Substitutions in a minibinder against an ErfK/YbiS/YcfS/YnhG family protein

The target is an ErfK/YbiS/YcfS/YnhG family protein from Verrucomicrobiota, possibly one domain of it: MHIRVHVPSQTLDLLDDAGETIRCYAISTSRHGLGTEPGSFKTPTGRFRIVEKIGDGAPPGEIFVSRVPTGKIGQEGDDHDHVQTRILWLDGLDDDNKNTHDRYIYIHGTNAESRLGIPASFGCVRMNNLDVIDLYDRVPAGTTVEIQP

The starting binder is: ETFEDYSPEEIIEMLEQAADAEMVKEVSQILYKLYNGKLSPEQADKLFEKMKKKLVKKTNDKKVVKAVIDFLYKQFQEVMEERQ

Predicted complex (target, then binder):
């Protein structure tokens, strides 16, 4: 299993061990572009692994704060986007993205589904809530991720 | 222990909700100065206190103000560690 994020198309592909596409999802990366600088709010590029999975059993739309489920469900049309449903926490495998875990870069669910397919985040990779559940259930911790400019 | 461990994205979403996009822009300008300005601890402290004063004028949400200011101090600590 391997995950490939293609930033220009705002898509995430789940690949099998033979490199064949199992699933393709619409996503959103940073509105500030691509980069690894701390505090830049940019999406990092290169190679990563999923180091932690958070949100087992959470219902679609459950809001998380500091990686803790709140018991509250977010709705499209809320004042702002939330970290929802599932968190796949990334860390970098390249020399220039080793800080990715400490920058809190996730793949996570969002209630702002109308913004998927365009860059709208502040660094994370956003997915709709049903898609992030599907991905989460298919991939173990340690799954590799590539984010391609 | 005394700080919530918010992500940068959580910080910016909280700030935009509690205040406005202008405050988000000002925090981004402070971060640029931290990484490019070679500030001393005293200079950083003055800059963060000035930002705190602006935030308390924009919002009564003390948790958001604390979270934003703690975030700025954490970013400065990381810059200082990288300089060593």
């Amino acid at each position: 299993m391997h995950i490939r994020v293609h930033v220009p198309s705002q898509t995430l592909d789940l690949l099998d061990d033979a490199g064949e596409t199992i699933r393709c999802y619409a996503i959103s990366t940073s509105r500030h572009g691509l980069g690894t600088e701390p505090g830049s709010f940019k999406t990092p590029t290169g190679r990563f692994r999923i180091v932690e999975k958070i949100g087992d059993g959470a219902p679609p739309g459950e809001i998380f704060v500091s990686r803790v489920p709140t018991g509250k469900i977010g709705q499209e049309g809320d004042d702002h986007d939330h970290v929802q449903t599932r968190i796949l926490w990334l860390d970098g495998l390249d020399d220039d993205n080793k800080n990715t875990h400490d920058r809190y870069i996730y793949i996570h669910g969002t209630n702002a589904e109308s913004r998927l397919g365009i860059p709208a985040s502040f660094g994370c990779v956003r997915m709709n809530n049903l898609d992030v559940i599907d991905l989460y259930d298919r991939v173990p911790a340690g799954t590799t991720v590539e984010i391609q400019p | 222990e005394t700080f919530e461990d918010y992500s940068p994205e959580e910080i910016i979403e909280m700030l935009e909700q509690a205040a406005d996009a202008e405050m988000v822009k000002e925090v981004s300008q402070i971060l640029y100065k931290l990484y490019n300005g070679k500030l001393s601890p005293e200079q950083a402290d003055k800059l963060f206190e000035k930002m705190k004063k602006k935030l308390v004028k924009k919002t009564n949400d003390k948790k958001v103000v604390k979270a934003v200011i703690d975030f700025l101090y954490k970013q400065f600590q990381e810059v200082m560690e990288e300089r060593q």

All structures here, and all verdicts on whether binding rises, falls or holds, are computed rather than measured.

Q: The first mutant is F71->Y + K74->Q, in the binder's fourth helix. F71 rests against the target's F41, and K74 hydrogen-bonds to the target's Y104. Is the mutant predicted to be a weaker or stronger partner than the starting design?

A: Weaker, it appears. It cannot be placed reliably on the target, so its contacts are unknown. An added hydroxyl may disturb the packing, or glutamine may lack lysine's reach. Neither substitution is kept.

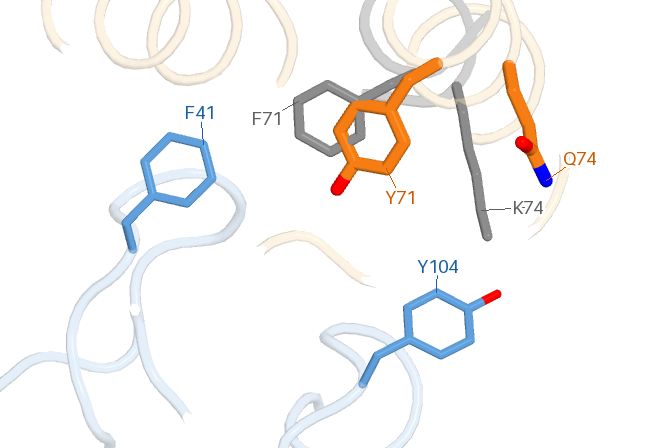
F71->Y + K74->Q near the target's F41 and Y104, with old side chains gray, new ones orange and target residues blue. These views use one predicted model apiece and draw its polar contacts as dashes; the text counts only contacts that most of the models share.

Q: In the first helix, E9 hydrogen-bonds to the target's H108 and F122 backbone, lies against F122 and C124, and forms a salt bridge with R126. Binder Q17 only grazes the target's H80. Does E9->S + Q17->M compromise predicted binding?

A: Yes, it does, and no dependable pose emerges. Short, neutral serine probably cannot replace glutamate's network, though Q17->M may contribute. The starting design stays.

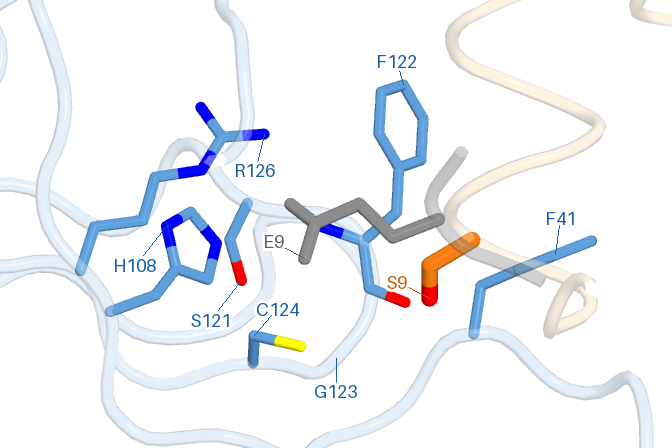
E9->S laid onto the earlier pose, near the target's H108, F122, C124 and R126.

Q: E10, in the first helix, hydrogen-bonds to the backbone of the target's S66. Y35, in the second, leans on the target's P38. Which way does the modelled affinity move with E10->V + Y35->E?

A: Downward, with the binding mode left uncertain. Valine has no side-chain hydrogen bond to offer, and glutamate has no ring to lay against proline. Either loss could be responsible, and both substitutions are dropped.

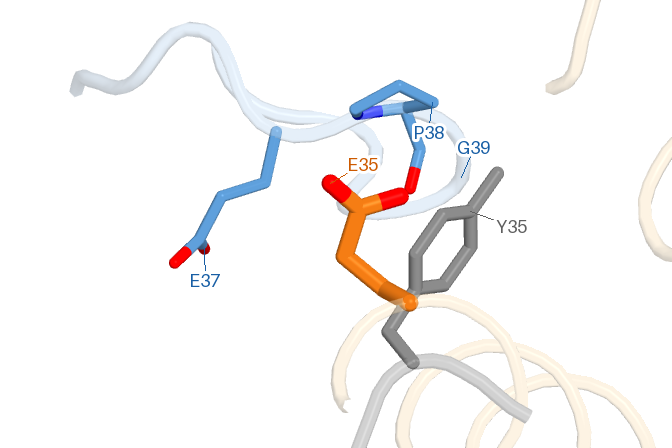
Y35->E laid onto the earlier pose, beside the target's E37, P38 and G39.

Q: I12, in the first helix, sits against the target's F41 and F122. Should I12->M make a weaker or stronger partner?

A: Much stronger, by prediction. M12 touches the same rings, while binder V24 now meets the target's F122 and binder E16 pairs with the target's R31. Binder E9 exchanges its hydrogen bond to the target's H108 for one to the C124 backbone. Flexible, unbranched methionine may fit the rings better and let its neighbors settle. This is now the best design so far.

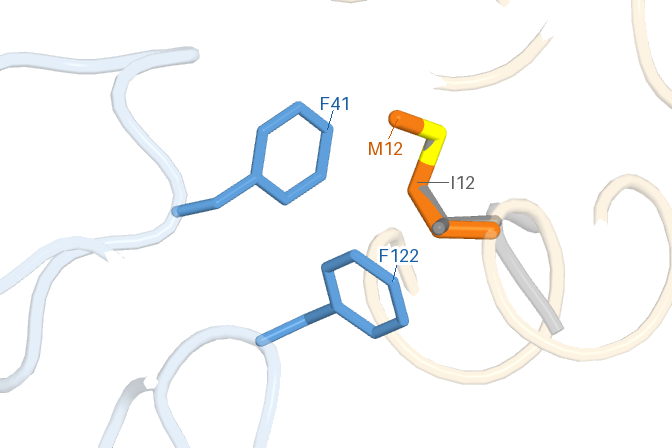
I12->M beside the target's F41 and F122.

Q: E13, also in the first helix, now forms salt bridges with the target's R31 and R126 and lies against D81 and F122. It hydrogen-bonds to the D81 backbone, despite their shared negative charge. Does E13->F compromise computed binding relative to the best design so far?

A: Yes, severely. F13 contacts the target's D81, H82, F122 and R126, but the salt bridges and hydrogen bond disappear, and binder E9 loses its bond to the C124 backbone. A rigid ring seems ill suited to this largely polar spot, and it is rejected.

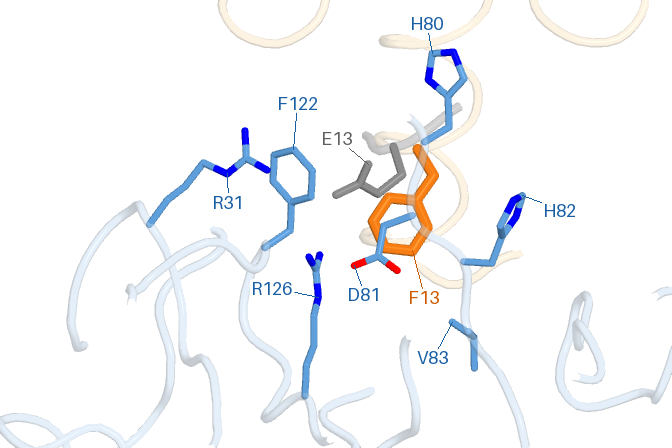
E13->F among the target's R31, D81, H82, F122 and R126.

Q: Binder E9 engages the target's F122, C124 and R126, and binder E10 bonds to the S66 backbone. Which direction does the predicted affinity take with E9->Y + E10->A?

A: Sharply downward, and the mutant finds no convincing placement. Tyrosine may be too bulky for the glutamate's site and cannot form its salt bridge, while alanine gives up a hydrogen bond. Their effects cannot be separated, and neither is kept.

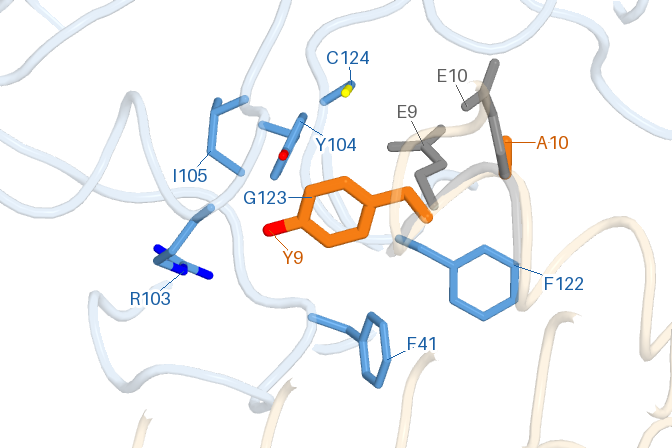
E9->Y + E10->A laid onto the earlier pose, near the target's Y104, F122, G123 and C124.

Q: Binder E13 still pairs with the target's R31 and R126 and touches D81 and F122. Is the E13->Y mutant expected to be a weaker or stronger partner?

A: Far weaker, it appears. Y13 hydrogen-bonds to the target's D81 and touches D81 and F122, but makes no salt bridges. Binder E9 gains bonds to the target's H108 and F122 backbone yet loses its pairing with R126. Even with a hydroxyl, a ring here seems to disrupt the surrounding polar network. E13 stays.

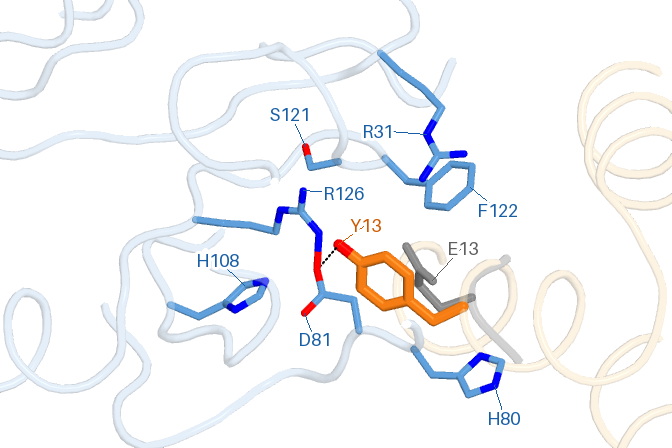
E13->Y near the target's R31, D81, F122 and R126.

Q: S7, in the loop before the first helix, rests on the target's Y104. Does S7->N compromise modelled binding?

A: Yes, it compromises it. Yet N7 touches the target's Y104 and Y106 and bonds to the Y104 backbone, and binder E9 gains bonds to the F122 and G123 backbone. These added contacts do not explain the decline. The substitution is discarded.

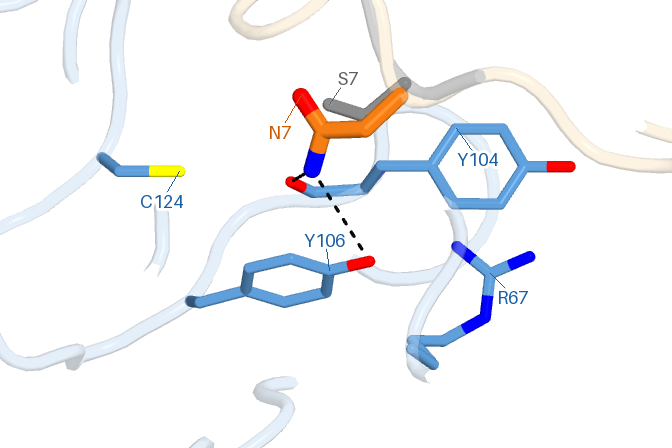
S7->N beside the target's Y104 and Y106.

Q: Binder S7 still lies on the target's Y104, while binder D61, in a loop, has no lasting contact with the target. Which way does the computed affinity move with S7->A + D61->K?

A: Steeply upward. The binder shifts, placing A7 against the target's Y106. Binder E4 gains a backbone hydrogen bond to the target's Y104, and binder P8 leaves Y104 and meets F122. Binder Y6 swaps a backbone bond to the target's S66 for packing against it. A small nonpolar side chain may allow closer seating, but K61, though still without steady contact, could act through charge or folding. Both are carried forward.

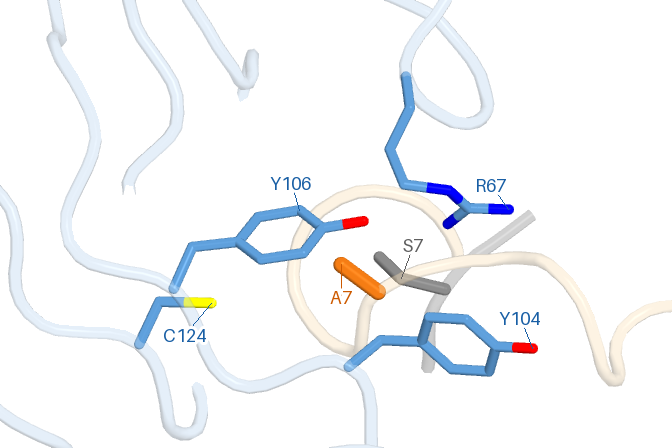
S7->A beside the target's Y104 and Y106.

Q: D5, in the opening loop, bonds through the backbone to the target's S66 and R67 and also hydrogen-bonds to Y104. Y32, in the second helix, lies against the target's H32. Does D5->N + Y32->D give a weaker or stronger partner in the prediction?

A: Stronger, it appears. N5 keeps the same bonds, D32 hydrogen-bonds to the target's H32, and binder Q75 comes to rest on the target's P38. The new bond to histidine may help, as may removing the charge at binder position 5. The pair joins the best design so far.

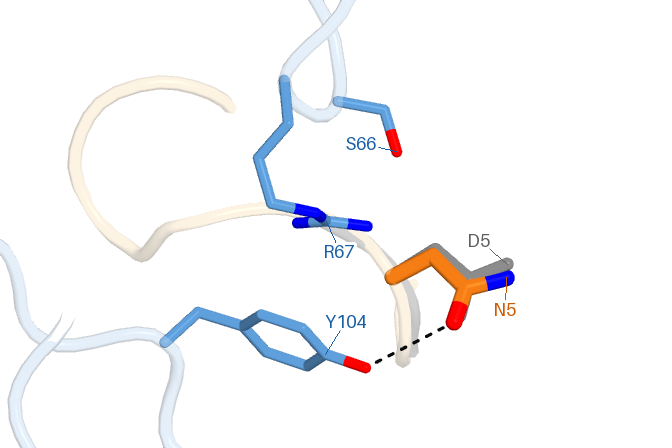
D5->N near the target's S66, R67 and Y104.

Q: P8, at the start of the first helix, nestles against the target's F41 and F122, and binder D32 bonds to the target's H32. Does P8->D + D32->N compromise predicted binding?

A: Yes, badly. The pose changes, with D8 touching the target's D81 and F122, bonding to H80 and the D81 backbone, and pairing with R126. N32 has no persistent contact, and binder E13 loses its bond to the target's D81 backbone. The new polar contacts apparently cannot repay the lost proline packing, the lost histidine bond, or both. P8 and D32 stay.

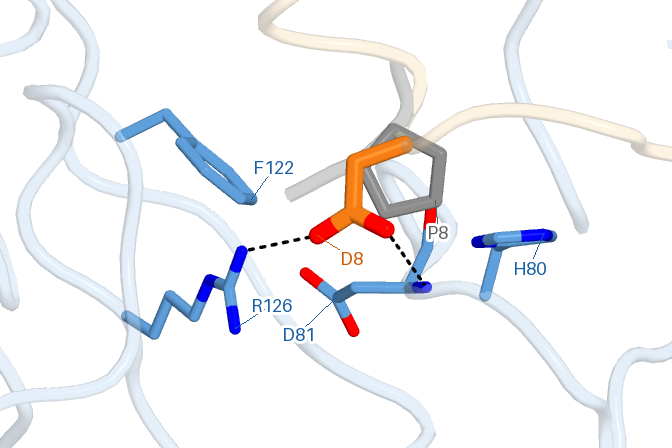
P8->D with the old binder laid onto the new pose, near the target's H80, D81, F122 and R126.

Q: Binder E9 now hydrogen-bonds to the target's S121 and the backbone of F122, G123 and C124, and pairs with R126. Q75, in the fourth helix, touches the target's P38 and G39. Where does the modelled affinity go with E9->K + Q75->M?

A: Far downward, with no trustworthy pose. Lysine would bring a positive charge toward the target's R126 and into a site that suits a hydrogen-bond acceptor. That is the likely trouble, although Q75->M is not tested alone. Neither is adopted.

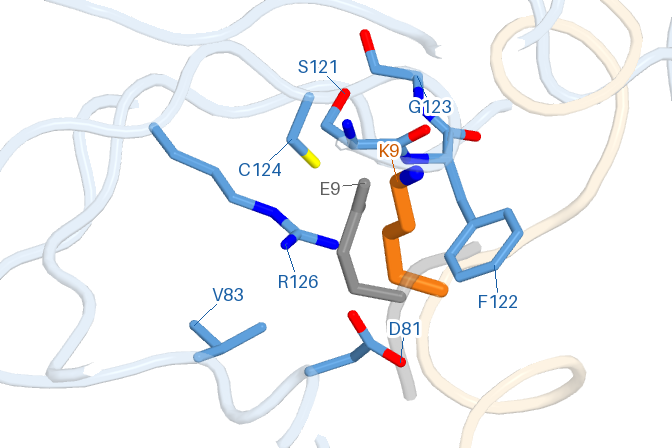
E9->K laid onto the earlier pose, near the target's S121, F122, G123, C124 and R126.

Q: Binder Y35 now lies along the target's E37, G39 and S40 and hydrogen-bonds to the backbone of P38 and G39. Is Y35->N predicted to make a weaker or stronger partner?

A: Much weaker. N35 touches only the target's K42, and binder N36 loses its hydrogen bond to that lysine. Binder P8 picks up the target's I105. Asparagine is probably too short to cover the loop and reach its backbone, so Y35 stays.

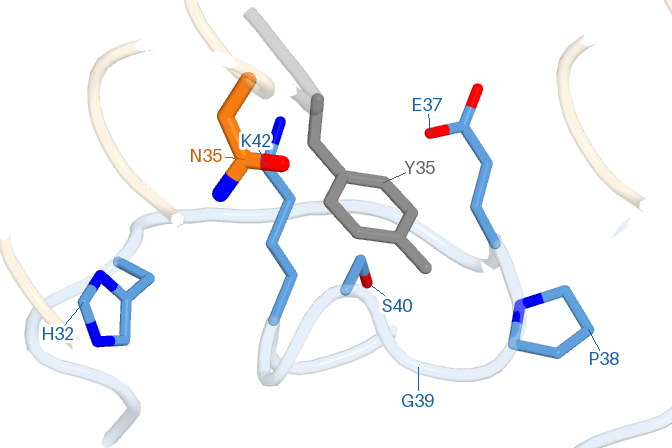
Y35->N beside the target's loop from E37 to K42.

Q: Binder N5 bonds to the target's S66, R67 and Y104, and L72, in the fourth helix, presses on the target's F41. Does N5->D + L72->A compromise computed binding?

A: Yes, greatly. D5 keeps the backbone bonds but loses the one to the target's Y104, and A72 no longer holds contact with the target. Lost hydrophobic cover on F41 is a plausible cause, but the restored charge may also count. Both are rejected.

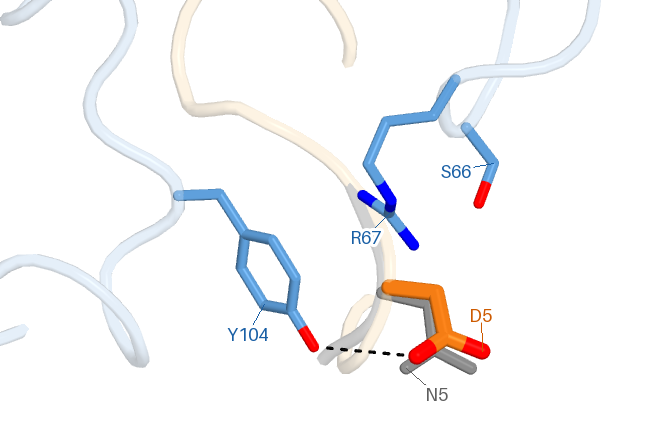
N5->D near the target's S66, R67 and Y104.

Q: Binder Y35 still covers the target's loop from E37 to S40 and bonds to its backbone. Which direction does the predicted affinity move with Y35->I?

A: Strongly downward. I35 touches only the target's S40. Binder V24 and Q75 lose the target's F122 and P38 respectively, while binder E16 meets H80. Hydrophobicity alone seems insufficient: like asparagine, isoleucine lacks tyrosine's broad ring and far-reaching hydroxyl. Y35 is retained.

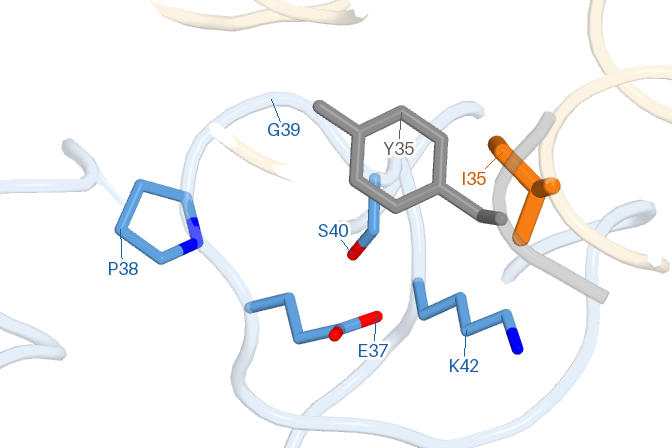
Y35->I beside the target's E37, P38, G39 and S40.

Q: Binder E13, by now without its salt bridges, lies against the target's H80, D81 and H82. It hydrogen-bonds to H80 and the D81 backbone, close to D81's negative charge. Should E13->M make a weaker or stronger partner?

A: Apparently neither, as predicted binding is about the same. M13 touches the same residues without the hydrogen bonds, a loss perhaps offset by relief from charge repulsion. A flexible chain seems acceptable here, though the rings were tried in an earlier pose. E13 stays.

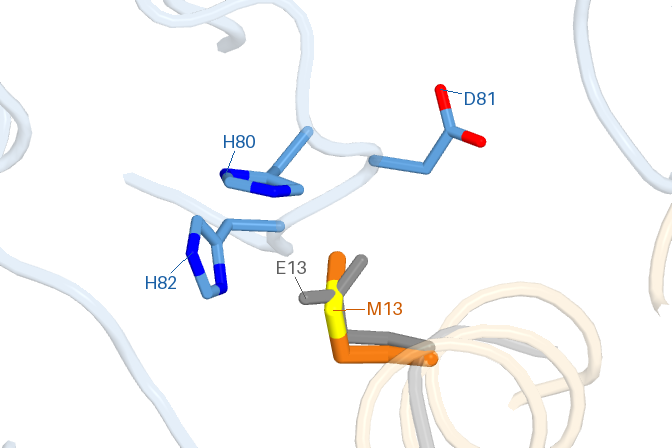
E13->M beside the target's H80, D81 and H82.

The best design overall carries D5->N + S7->A + I12->M + Y32->D + D61->K. It has a confidently modelled interface and is predicted to bind far better than the starting design.

Its sequence is: ETFENYAPEEIMEMLEQAADAEMVKEVSQILDKLYNGKLSPEQADKLFEKMKKKLVKKTNKKKVVKAVIDFLYKQFQEVMEERQ

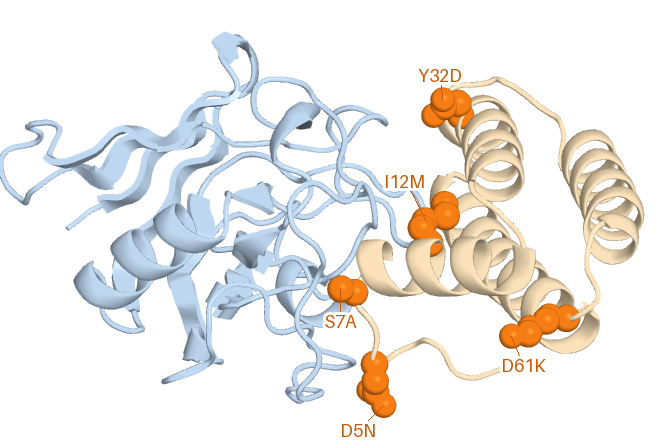
The final complex, with the target pale blue, the binder pale orange and side chains that differ from the start as orange spheres.

The predictions favor nonpolar cover for the target's F41 and F122, supplied by binder P8, M12, V24, L31 and L72, with methionine clearly preferred to isoleucine at position 12. They favor glutamate at binder position 9, facing the target's S121 to C124 stretch and R126, although every replacement there came with a second substitution. At binder position 35 they favor tyrosine, whose ring and hydroxyl suit the target's loop from E37 to S40. Binder position 13 accepts a flexible glutamate or methionine.

With less certainty, because these arrived in pairs, they favor alanine at binder position 7 against the target's Y106, asparagine at 5 beside the target's Y104, and aspartate at 32 facing the target's H32. Binder K61 has no evident role at the interface.

The predictions argue against aromatic rings at binder position 13, asparagine at 7, and asparagine or isoleucine at 35. They also suggest leaving binder P8, E9, E10 and L72 in place, and not taking extra contacts alone as a sign of a better design.